Designing an antibody Fv against the endonuclease McrA

A lysine in a target loop is the most distinctive residue of this site: in the starting model, both antibody chains meet around its side chain. The target is the bacterial 5-methylcytosine-specific restriction endonuclease McrA, possibly just one domain of it. Every structure and outcome here is a computed prediction, and none rests on a binding measurement.

Target sequence: MAFTDTIKKEAFSRAKDKCEKCGKQLVWTNHNEGERGAWQAHHKTSVSAGGKDYLSNCMILCLDCHKKTRTYGSH

Starting Fv: VH: EVQLLESGPELVRLGASVKVSCKASGYTFTDGTAYWVKQSHGKSLEWIGYIDLEFGGASYNQKFKGKATLTVDKSSSTAFMHLNSLTSEDSAVYYCARQVVSTYTPKENFYWGQGTSVTVSS VL: DIVMTQAAPSVPVTPGESVSISCRSSKSLFVPGFPIRLYWFLQRPGQSPQLLIYRVSNRASGVPDRFSGSGSGTAFTLRISKVEAEDVGVYYCMQDQVTPTTFGGGTKLDVK

Binder residues carry H: for the heavy chain or L: for the light chain, and target residues have no prefix. Numbering runs sequentially along each chain and follows no antibody scheme.

The lysine is Lys16. It forms a salt bridge with L:Asp96, hydrogen bonds with H:Tyr35 and H:Gln99, and rests against H:Tyr50. Around it, CDR-H2 meets Lys21, Lys44 and Met59, CDR-H3 reaches Tyr54 and Ser56, and the light chain covers the helix bearing Lys9, Glu10, Phe12 and Ser13. The starting Fv is the first running best.

Design 1 combines H:p.Tyr35Trp, L:p.Gly33Leu and L:p.Phe34Ile. H:Tyr35 hydrogen bonds to Lys16 and lies against it, L:Gly33 grazes Lys9, and L:Phe34 nestles among Lys9, Phe12 and Trp28. The result is a predicted loss. The variant cannot be placed reliably on the target, so its contacts are unknown. Tryptophan lacks the tyrosine hydroxyl and isoleucine lacks the flat ring, and either absence could matter.

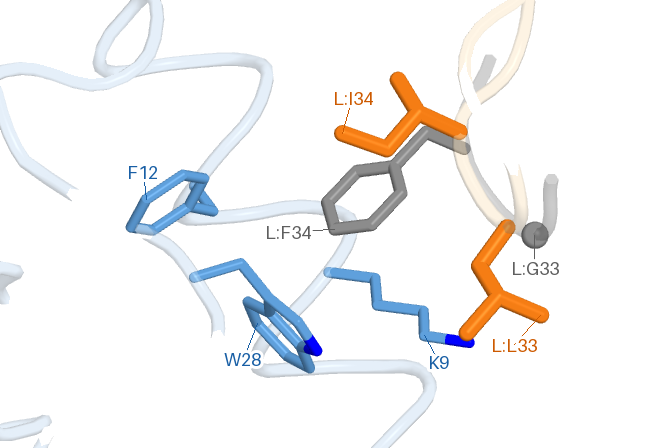
L:p.Phe34Ile and L:p.Gly33Leu are overlaid on the earlier pose, with old side chains in gray, new ones in orange, and target Lys9, Phe12 and Trp28 in blue. These views use one predicted model apiece and draw its polar contacts as dashes; the discussion ignores those that don't recur across predictions.

Design 2 pairs H:p.Ala58Gly with L:p.Arg55Tyr. The alanine just brushes Cys22 and Gly23, while the arginine, in CDR-L2, forms a salt bridge with Glu10. A predicted loss follows, with no dependable model of the complex. Tyrosine cannot supply a positive charge opposite Glu10, a plausible cause, although glycine may also loosen CDR-H2.

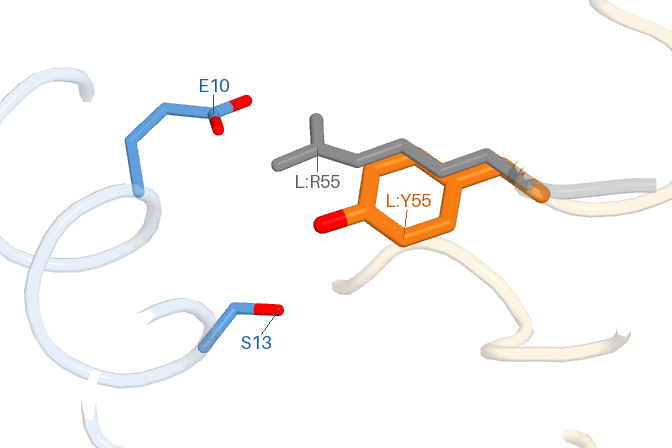
L:p.Arg55Tyr is overlaid on the earlier pose beside target Glu10 and Ser13.

Design 3 makes the single CDR-H2 mutation H:p.Gly57Ser, where the glycine backbone hydrogen bonds to the backbone of Lys21. The prediction is essentially unchanged, and the mutation is not kept. Serine also bonds to the Lys21 backbone, so it probably just replaces one link with a similar one. Elsewhere, L:Arg37 loses a hydrogen bond to Ser13 and comes near the like charge of Lys16.

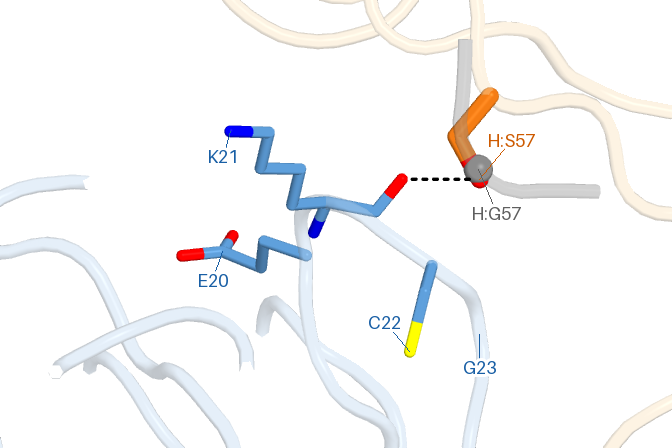
H:p.Gly57Ser is shown with target Glu20, Lys21, Cys22 and Gly23.

Design 4 tries H:p.Ala58Lys, at the neighboring position that skims Cys22 and Gly23. This brings a predicted gain and becomes the running best. The lysine touches the same residues just as lightly, so its contacts do not explain the improvement.

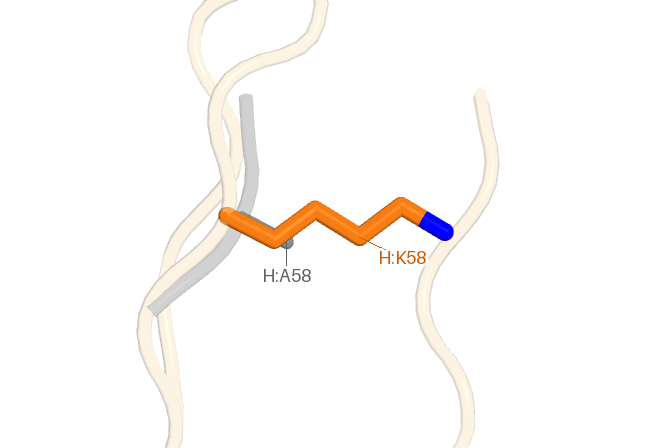
H:p.Ala58Lys is shown with no target residue near enough to draw.

Design 5 adds H:p.Tyr35Trp and H:p.Phe55Tyr. Contacts shift a little between models, and H:Phe55 now lies against Glu20, Lys44 and Met59, while H:Tyr35 still holds Lys16. The predicted loss is large, and no trustworthy pose emerges. Both designs with H:Trp35 have lost ground, suggesting that its bulk fits poorly beside Lys16, but neither tests it alone.

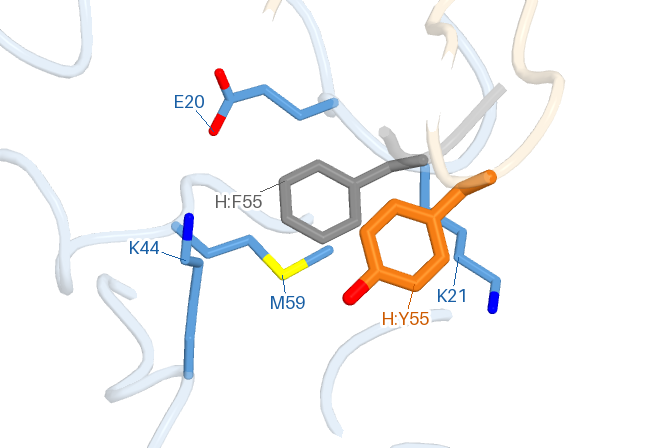
H:p.Phe55Tyr is overlaid on the earlier pose among target Glu20, Lys21, Lys44 and Met59.

Design 6 carries H:p.Lys58Thr and L:p.Thr99Pro. H:Lys58 sits at the fringe by Cys22 and Gly23, and L:Thr99, in CDR-L3, leans on Lys18 and hydrogen bonds to it. Together they give a large predicted loss, with the binding geometry left uncertain. Proline removes the hydroxyl and constrains the backbone, but giving up H:Lys58 may contribute too.

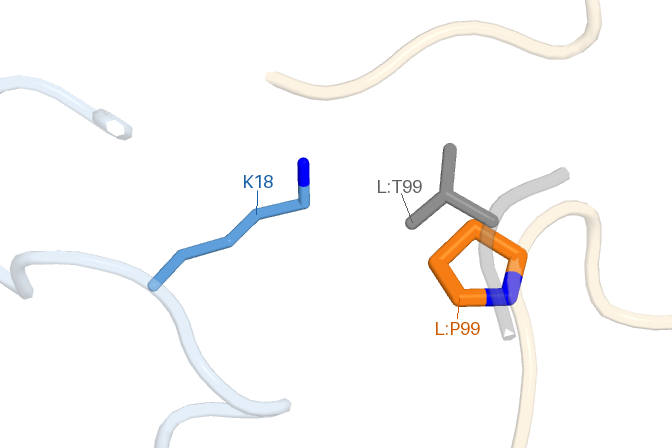
L:p.Thr99Pro appears next to target Lys18.

Design 7 joins H:p.Gly56Ser to L:p.Arg55Tyr. The glycine makes only glancing contact with Glu20 and Lys21, and the arginine pairs with Glu10. The outcome is a large predicted loss, without a reliable pose. Removal of the salt bridge is again a suspect, and serine may also disfavor a loop shape that glycine allows.

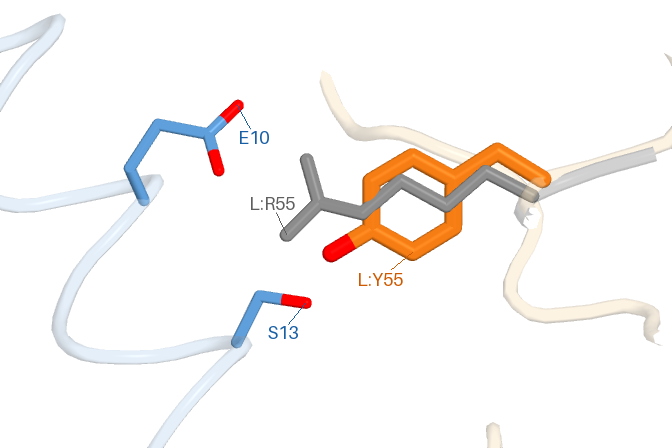
L:p.Arg55Tyr is superimposed on the earlier pose near target Glu10 and Ser13.

Design 8 tests L:p.Thr99Ile alone, replacing the threonine that touches and hydrogen bonds to Lys18. It comes out as a predicted loss. Isoleucine lies against Lys16 and Lys18, but its side chain cannot hydrogen bond. H:Tyr50 also loses contact with Lys18, and L:Arg37 its salt bridge with Asp17. The added nonpolar contact apparently fails to repay these costs.

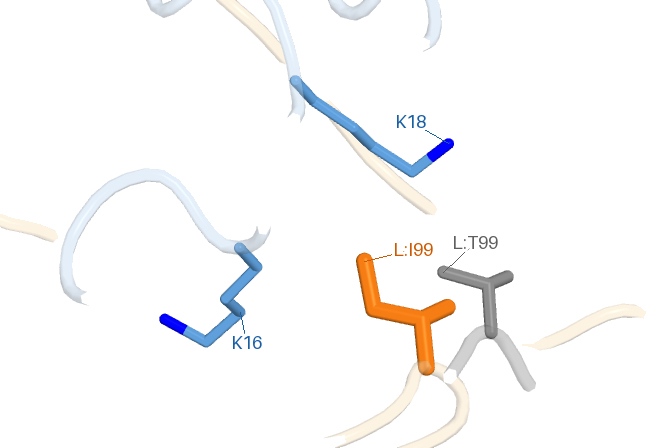
L:p.Thr99Ile is drawn with target Lys16 and Lys18.

Design 9 combines L:p.Thr99Ile with H:p.Val101Ile and H:p.Pro106Phe in CDR-H3. Beforehand, the threonine bonds to Lys18, the valine rests on Arg14 and the proline on Glu10. The prediction stays about level, so the running best stands. H:Ile101 now meets Leu55, H:Phe106 spreads over Thr6, Ile7, Glu10 and Leu55, and L:Ile99 touches Lys16 and Lys18, while H:Gln99 loses its bond to Lys16. Better CDR-H3 packing may be offsetting the cost of the light-chain mutation.

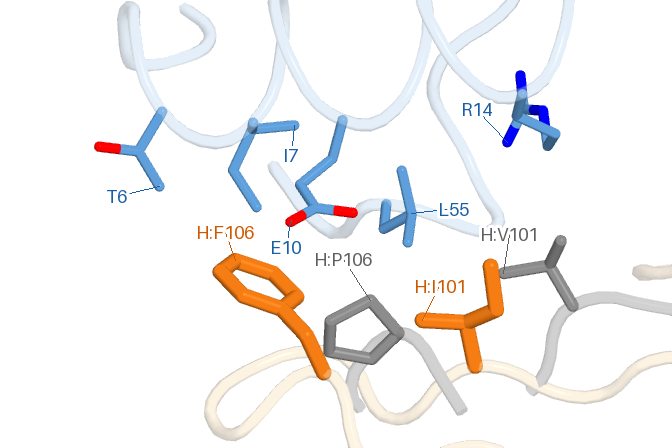
H:p.Pro106Phe and H:p.Val101Ile are shown with target Thr6, Ile7, Glu10, Arg14 and Leu55.

Design 10 makes H:p.Thr33Ser, in CDR-H1, and H:p.Lys58Leu. Both old residues are marginal contacts, the threonine with Lys16 and the lysine with Cys22 and Gly23. The pair produces a predicted loss. Serine keeps no stable contact, and leucine only grazes Gly23. The backbone bond from H:Gly57 to Lys21 disappears, as do the H:Tyr50 contact with Lys18 and the L:Arg37 bridge to Asp17. These fringe positions may therefore help to seat other residues.

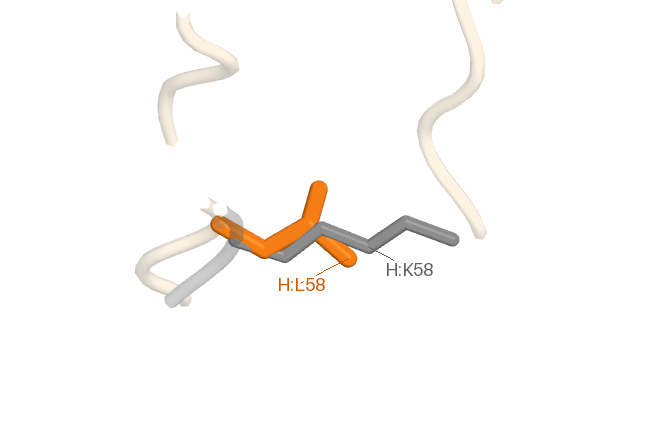
H:p.Lys58Leu is pictured without target residues, none being close enough.

Design 11 brings together H:p.Thr33Asp, H:p.Leu53Pro and L:p.Phe34Leu. H:Thr33 brushes Lys16, H:Leu53 has no lasting target contact, and L:Phe34 sits against Lys9, Phe12 and Trp28. A large predicted loss results, and the complex cannot be modelled with confidence. A new charge, a proline within CDR-H2 and the missing aromatic ring are all possible causes.

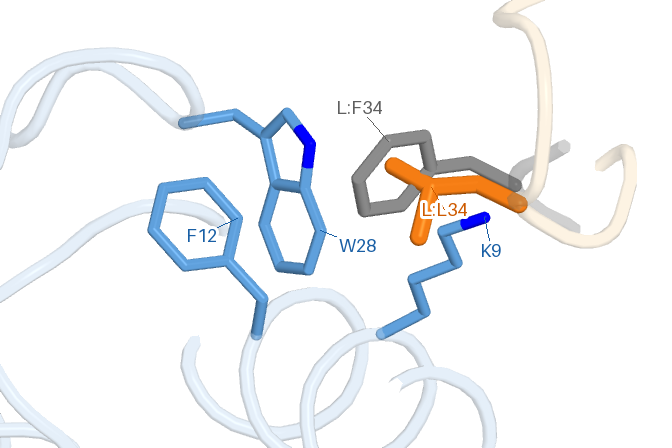
L:p.Phe34Leu is shown among target Lys9, Phe12 and Trp28.

Design 12 changes CDR-H3 with H:p.Val101Ile, H:p.Thr103Asp and H:p.Pro106Phe. The old residues rest on Arg14, Ser56 and Glu10, respectively. This is a predicted gain, and all three mutations join H:Lys58 in the running best. H:Ile101 and H:Phe106 converge on Leu55, with the ring also covering Thr6, Ile7 and Glu10. H:Asp103 lies against Tyr54 and Ser56 and hydrogen bonds to the Ser56 side chain and the backbone of Leu55 and Ser56.

Aspartate suits the start of a helix, where backbone amides often lack partners, and that may be its role here. The gain comes despite lost hydrogen bonds from H:Gln99 to Lys16 and from L:Arg37 to Ser13. Aspartate cannot take sole credit, since this design also differs from design 9 in keeping L:Thr99.

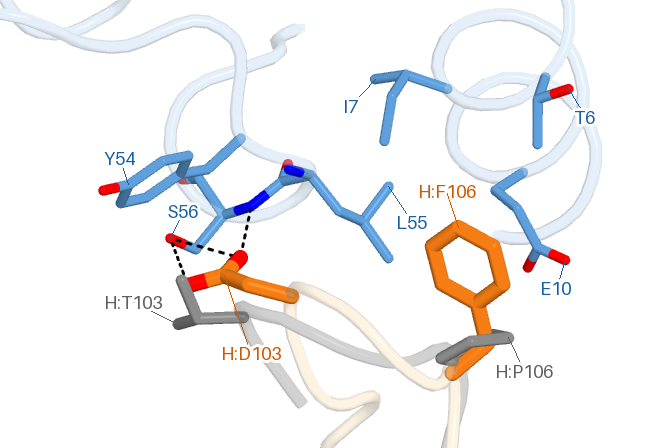
H:p.Thr103Asp and H:p.Pro106Phe are shown with target Thr6, Ile7, Glu10, Tyr54, Leu55 and Ser56, the old binder overlaid on the new pose.

Design 13 removes one hydroxyl and adds another through H:p.Tyr35Phe and H:p.Phe55Tyr. In the running best, H:Tyr35 hydrogen bonds to Lys16 and H:Phe55 rests on Met59. The exchange gives a predicted loss. H:Phe35 has no steady hold on the target, while H:Tyr55 leaves Met59 to lie against Lys44 and bond to its backbone. That new bond seems not to make up for the contacts surrendered.

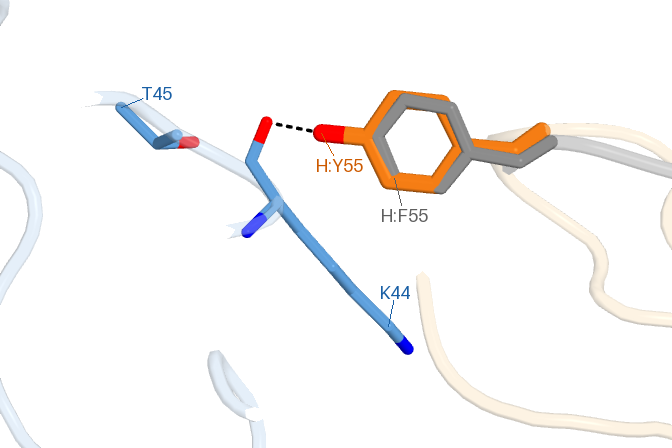
H:p.Phe55Tyr is shown by target Lys44 and Thr45, the old binder overlaid on the new pose.

Design 14 contains H:p.Phe106Met and L:p.Asp96Gly. The phenylalanine covers Thr6, Ile7, Glu10 and Leu55, and the aspartate sits against Lys16 in a salt bridge. There is a large predicted loss, with no credible placement of the binder. Depriving Lys16 of its countercharge is a likely reason, though trading a rigid ring for flexible methionine could add to it.

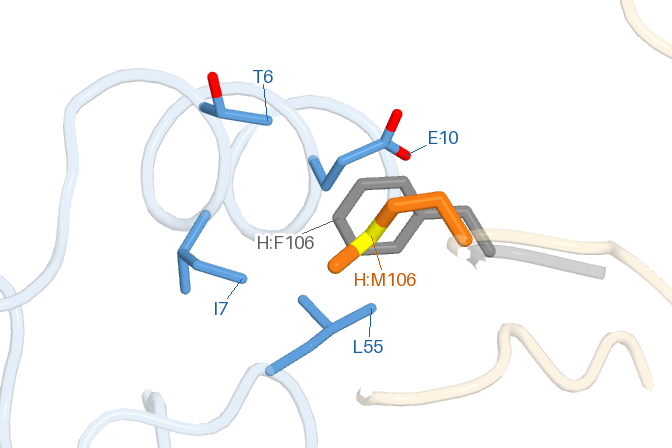
H:p.Phe106Met appears with target Thr6, Ile7, Glu10 and Leu55.

Design 15 alters CDR-H2 with H:p.Asp52Asn and H:p.Gly57Thr. The aspartate lies close to the like charge of Glu20, and the glycine by now only skims Glu20 and Lys21. A predicted gain makes this the running best. Neutral asparagine stays lightly in touch with Glu20, while threonine hydrogen bonds to the backbone of Glu20 and Lys21 and fits against Lys21 and Cys22. Relief of repulsion and a closer fit to the loop could both help, and their shares cannot be separated.

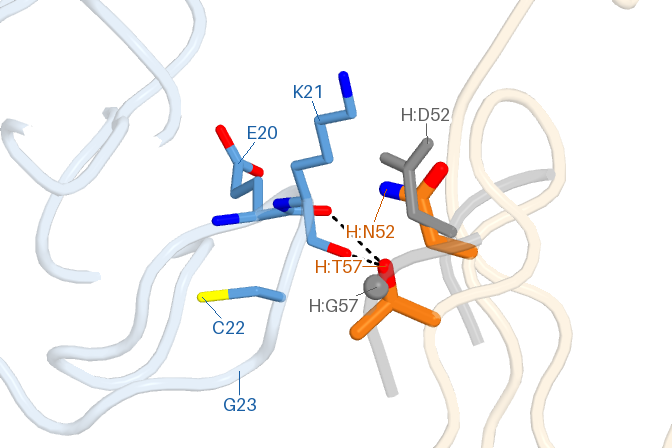
H:p.Gly57Thr and H:p.Asp52Asn are drawn along target Glu20, Lys21, Cys22 and Gly23.

Design 16 applies H:p.Asn52Gly, H:p.Thr57Arg and L:p.Phe34Val. The asparagine brushes Glu20, the threonine bonds to the backbone of Glu20 and Lys21, and the phenylalanine contacts Lys9, Phe12 and Trp28. The set leads to a large predicted loss. Glycine makes no stable contact, and arginine stretches along Glu20 to Gly23, bonding to the Cys19 backbone instead. Valine scarcely reaches Ser13 and leaves the ring's former partners uncovered, which may be an important part of the cost.

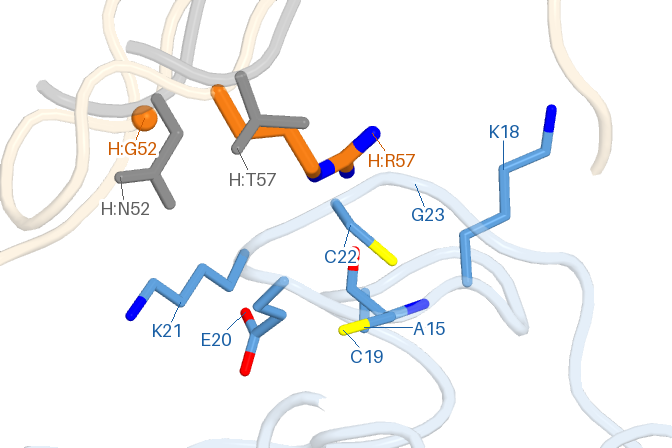
H:p.Thr57Arg and H:p.Asn52Gly are shown with target Ala15 and Lys18 through Gly23.

Design 17 makes L:p.Thr99Ile in the current background, where the threonine only grazes Lys16 and Lys18. There is no appreciable predicted change, and the mutation is not kept. Isoleucine settles against both lysines, and H:Tyr104 gains a hydrogen bond to Tyr54. Unlike in design 8, the threonine has no hydrogen bond to lose, which may explain why the same mutation is now tolerated.

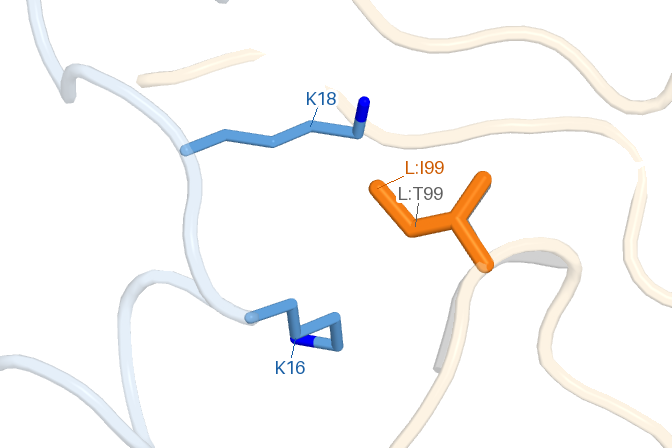
L:p.Thr99Ile is seen beside target Lys16 and Lys18.

Design 18 pairs H:p.Ile101Tyr with L:p.Gly33Asn. The isoleucine rests on Leu55, and the glycine lightly touches Lys9. The prediction is a large loss. Tyrosine contacts Arg14 as well as Leu55, asparagine still just brushes Lys9, and L:Pro35 comes away from Ser13. H:Tyr35 and H:Tyr104 even gain interactions, so the contacts do not readily explain the result. Crowding in CDR-H3 or strain in CDR-L1 is possible.

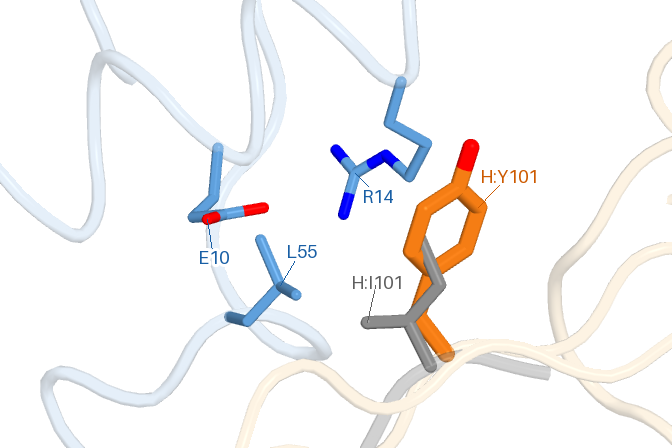
H:p.Ile101Tyr is shown with target Glu10, Arg14 and Leu55.

The overall best is design 15, which carries H:p.Asp52Asn, H:p.Gly57Thr, H:p.Ala58Lys, H:p.Val101Ile, H:p.Thr103Asp and H:p.Pro106Phe, with the light chain unchanged. It shows a large predicted gain over the start, and its interface is modelled with moderate confidence.

Final Fv: VH: EVQLLESGPELVRLGASVKVSCKASGYTFTDGTAYWVKQSHGKSLEWIGYINLEFGTKSYNQKFKGKATLTVDKSSSTAFMHLNSLTSEDSAVYYCARQVISDYTFKENFYWGQGTSVTVSS VL: DIVMTQAAPSVPVTPGESVSISCRSSKSLFVPGFPIRLYWFLQRPGQSPQLLIYRVSNRASGVPDRFSGSGSGTAFTLRISKVEAEDVGVYYCMQDQVTPTTFGGGTKLDVK

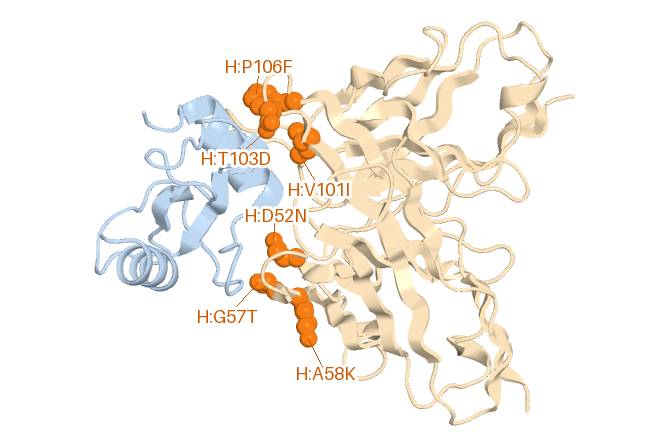
The whole final complex has the target in pale blue, the binder in pale orange, and side chains that differ from the start as orange spheres.

The predictions favor a binder that surrounds Lys16 with a carboxylate at L:Asp96, a hydroxyl at H:Tyr35 and a ring at H:Tyr50. They favor keeping the positive charge of L:Arg55 opposite Glu10, the aromatic L:Phe34 against Lys9, Phe12 and Trp28, and H:Phe55 on Met59. In CDR-H3, they prefer hydrophobic H:Ile101 and H:Phe106 around Leu55, with H:Asp103 accepting hydrogen bonds from the nearby backbone. In CDR-H2, they prefer neutral H:Asn52 near Glu20, compact and polar H:Thr57 along the target loop, and, for unclear reasons, H:Lys58.

They argue against removing the salt bridges to Lys16 and Glu10, shrinking L:Phe34, enlarging H:Tyr35, introducing prolines, or replacing L:Gly33 and H:Gly56. Most of these preferences come from mutations made together, so they are firmer for the combinations than for any single position.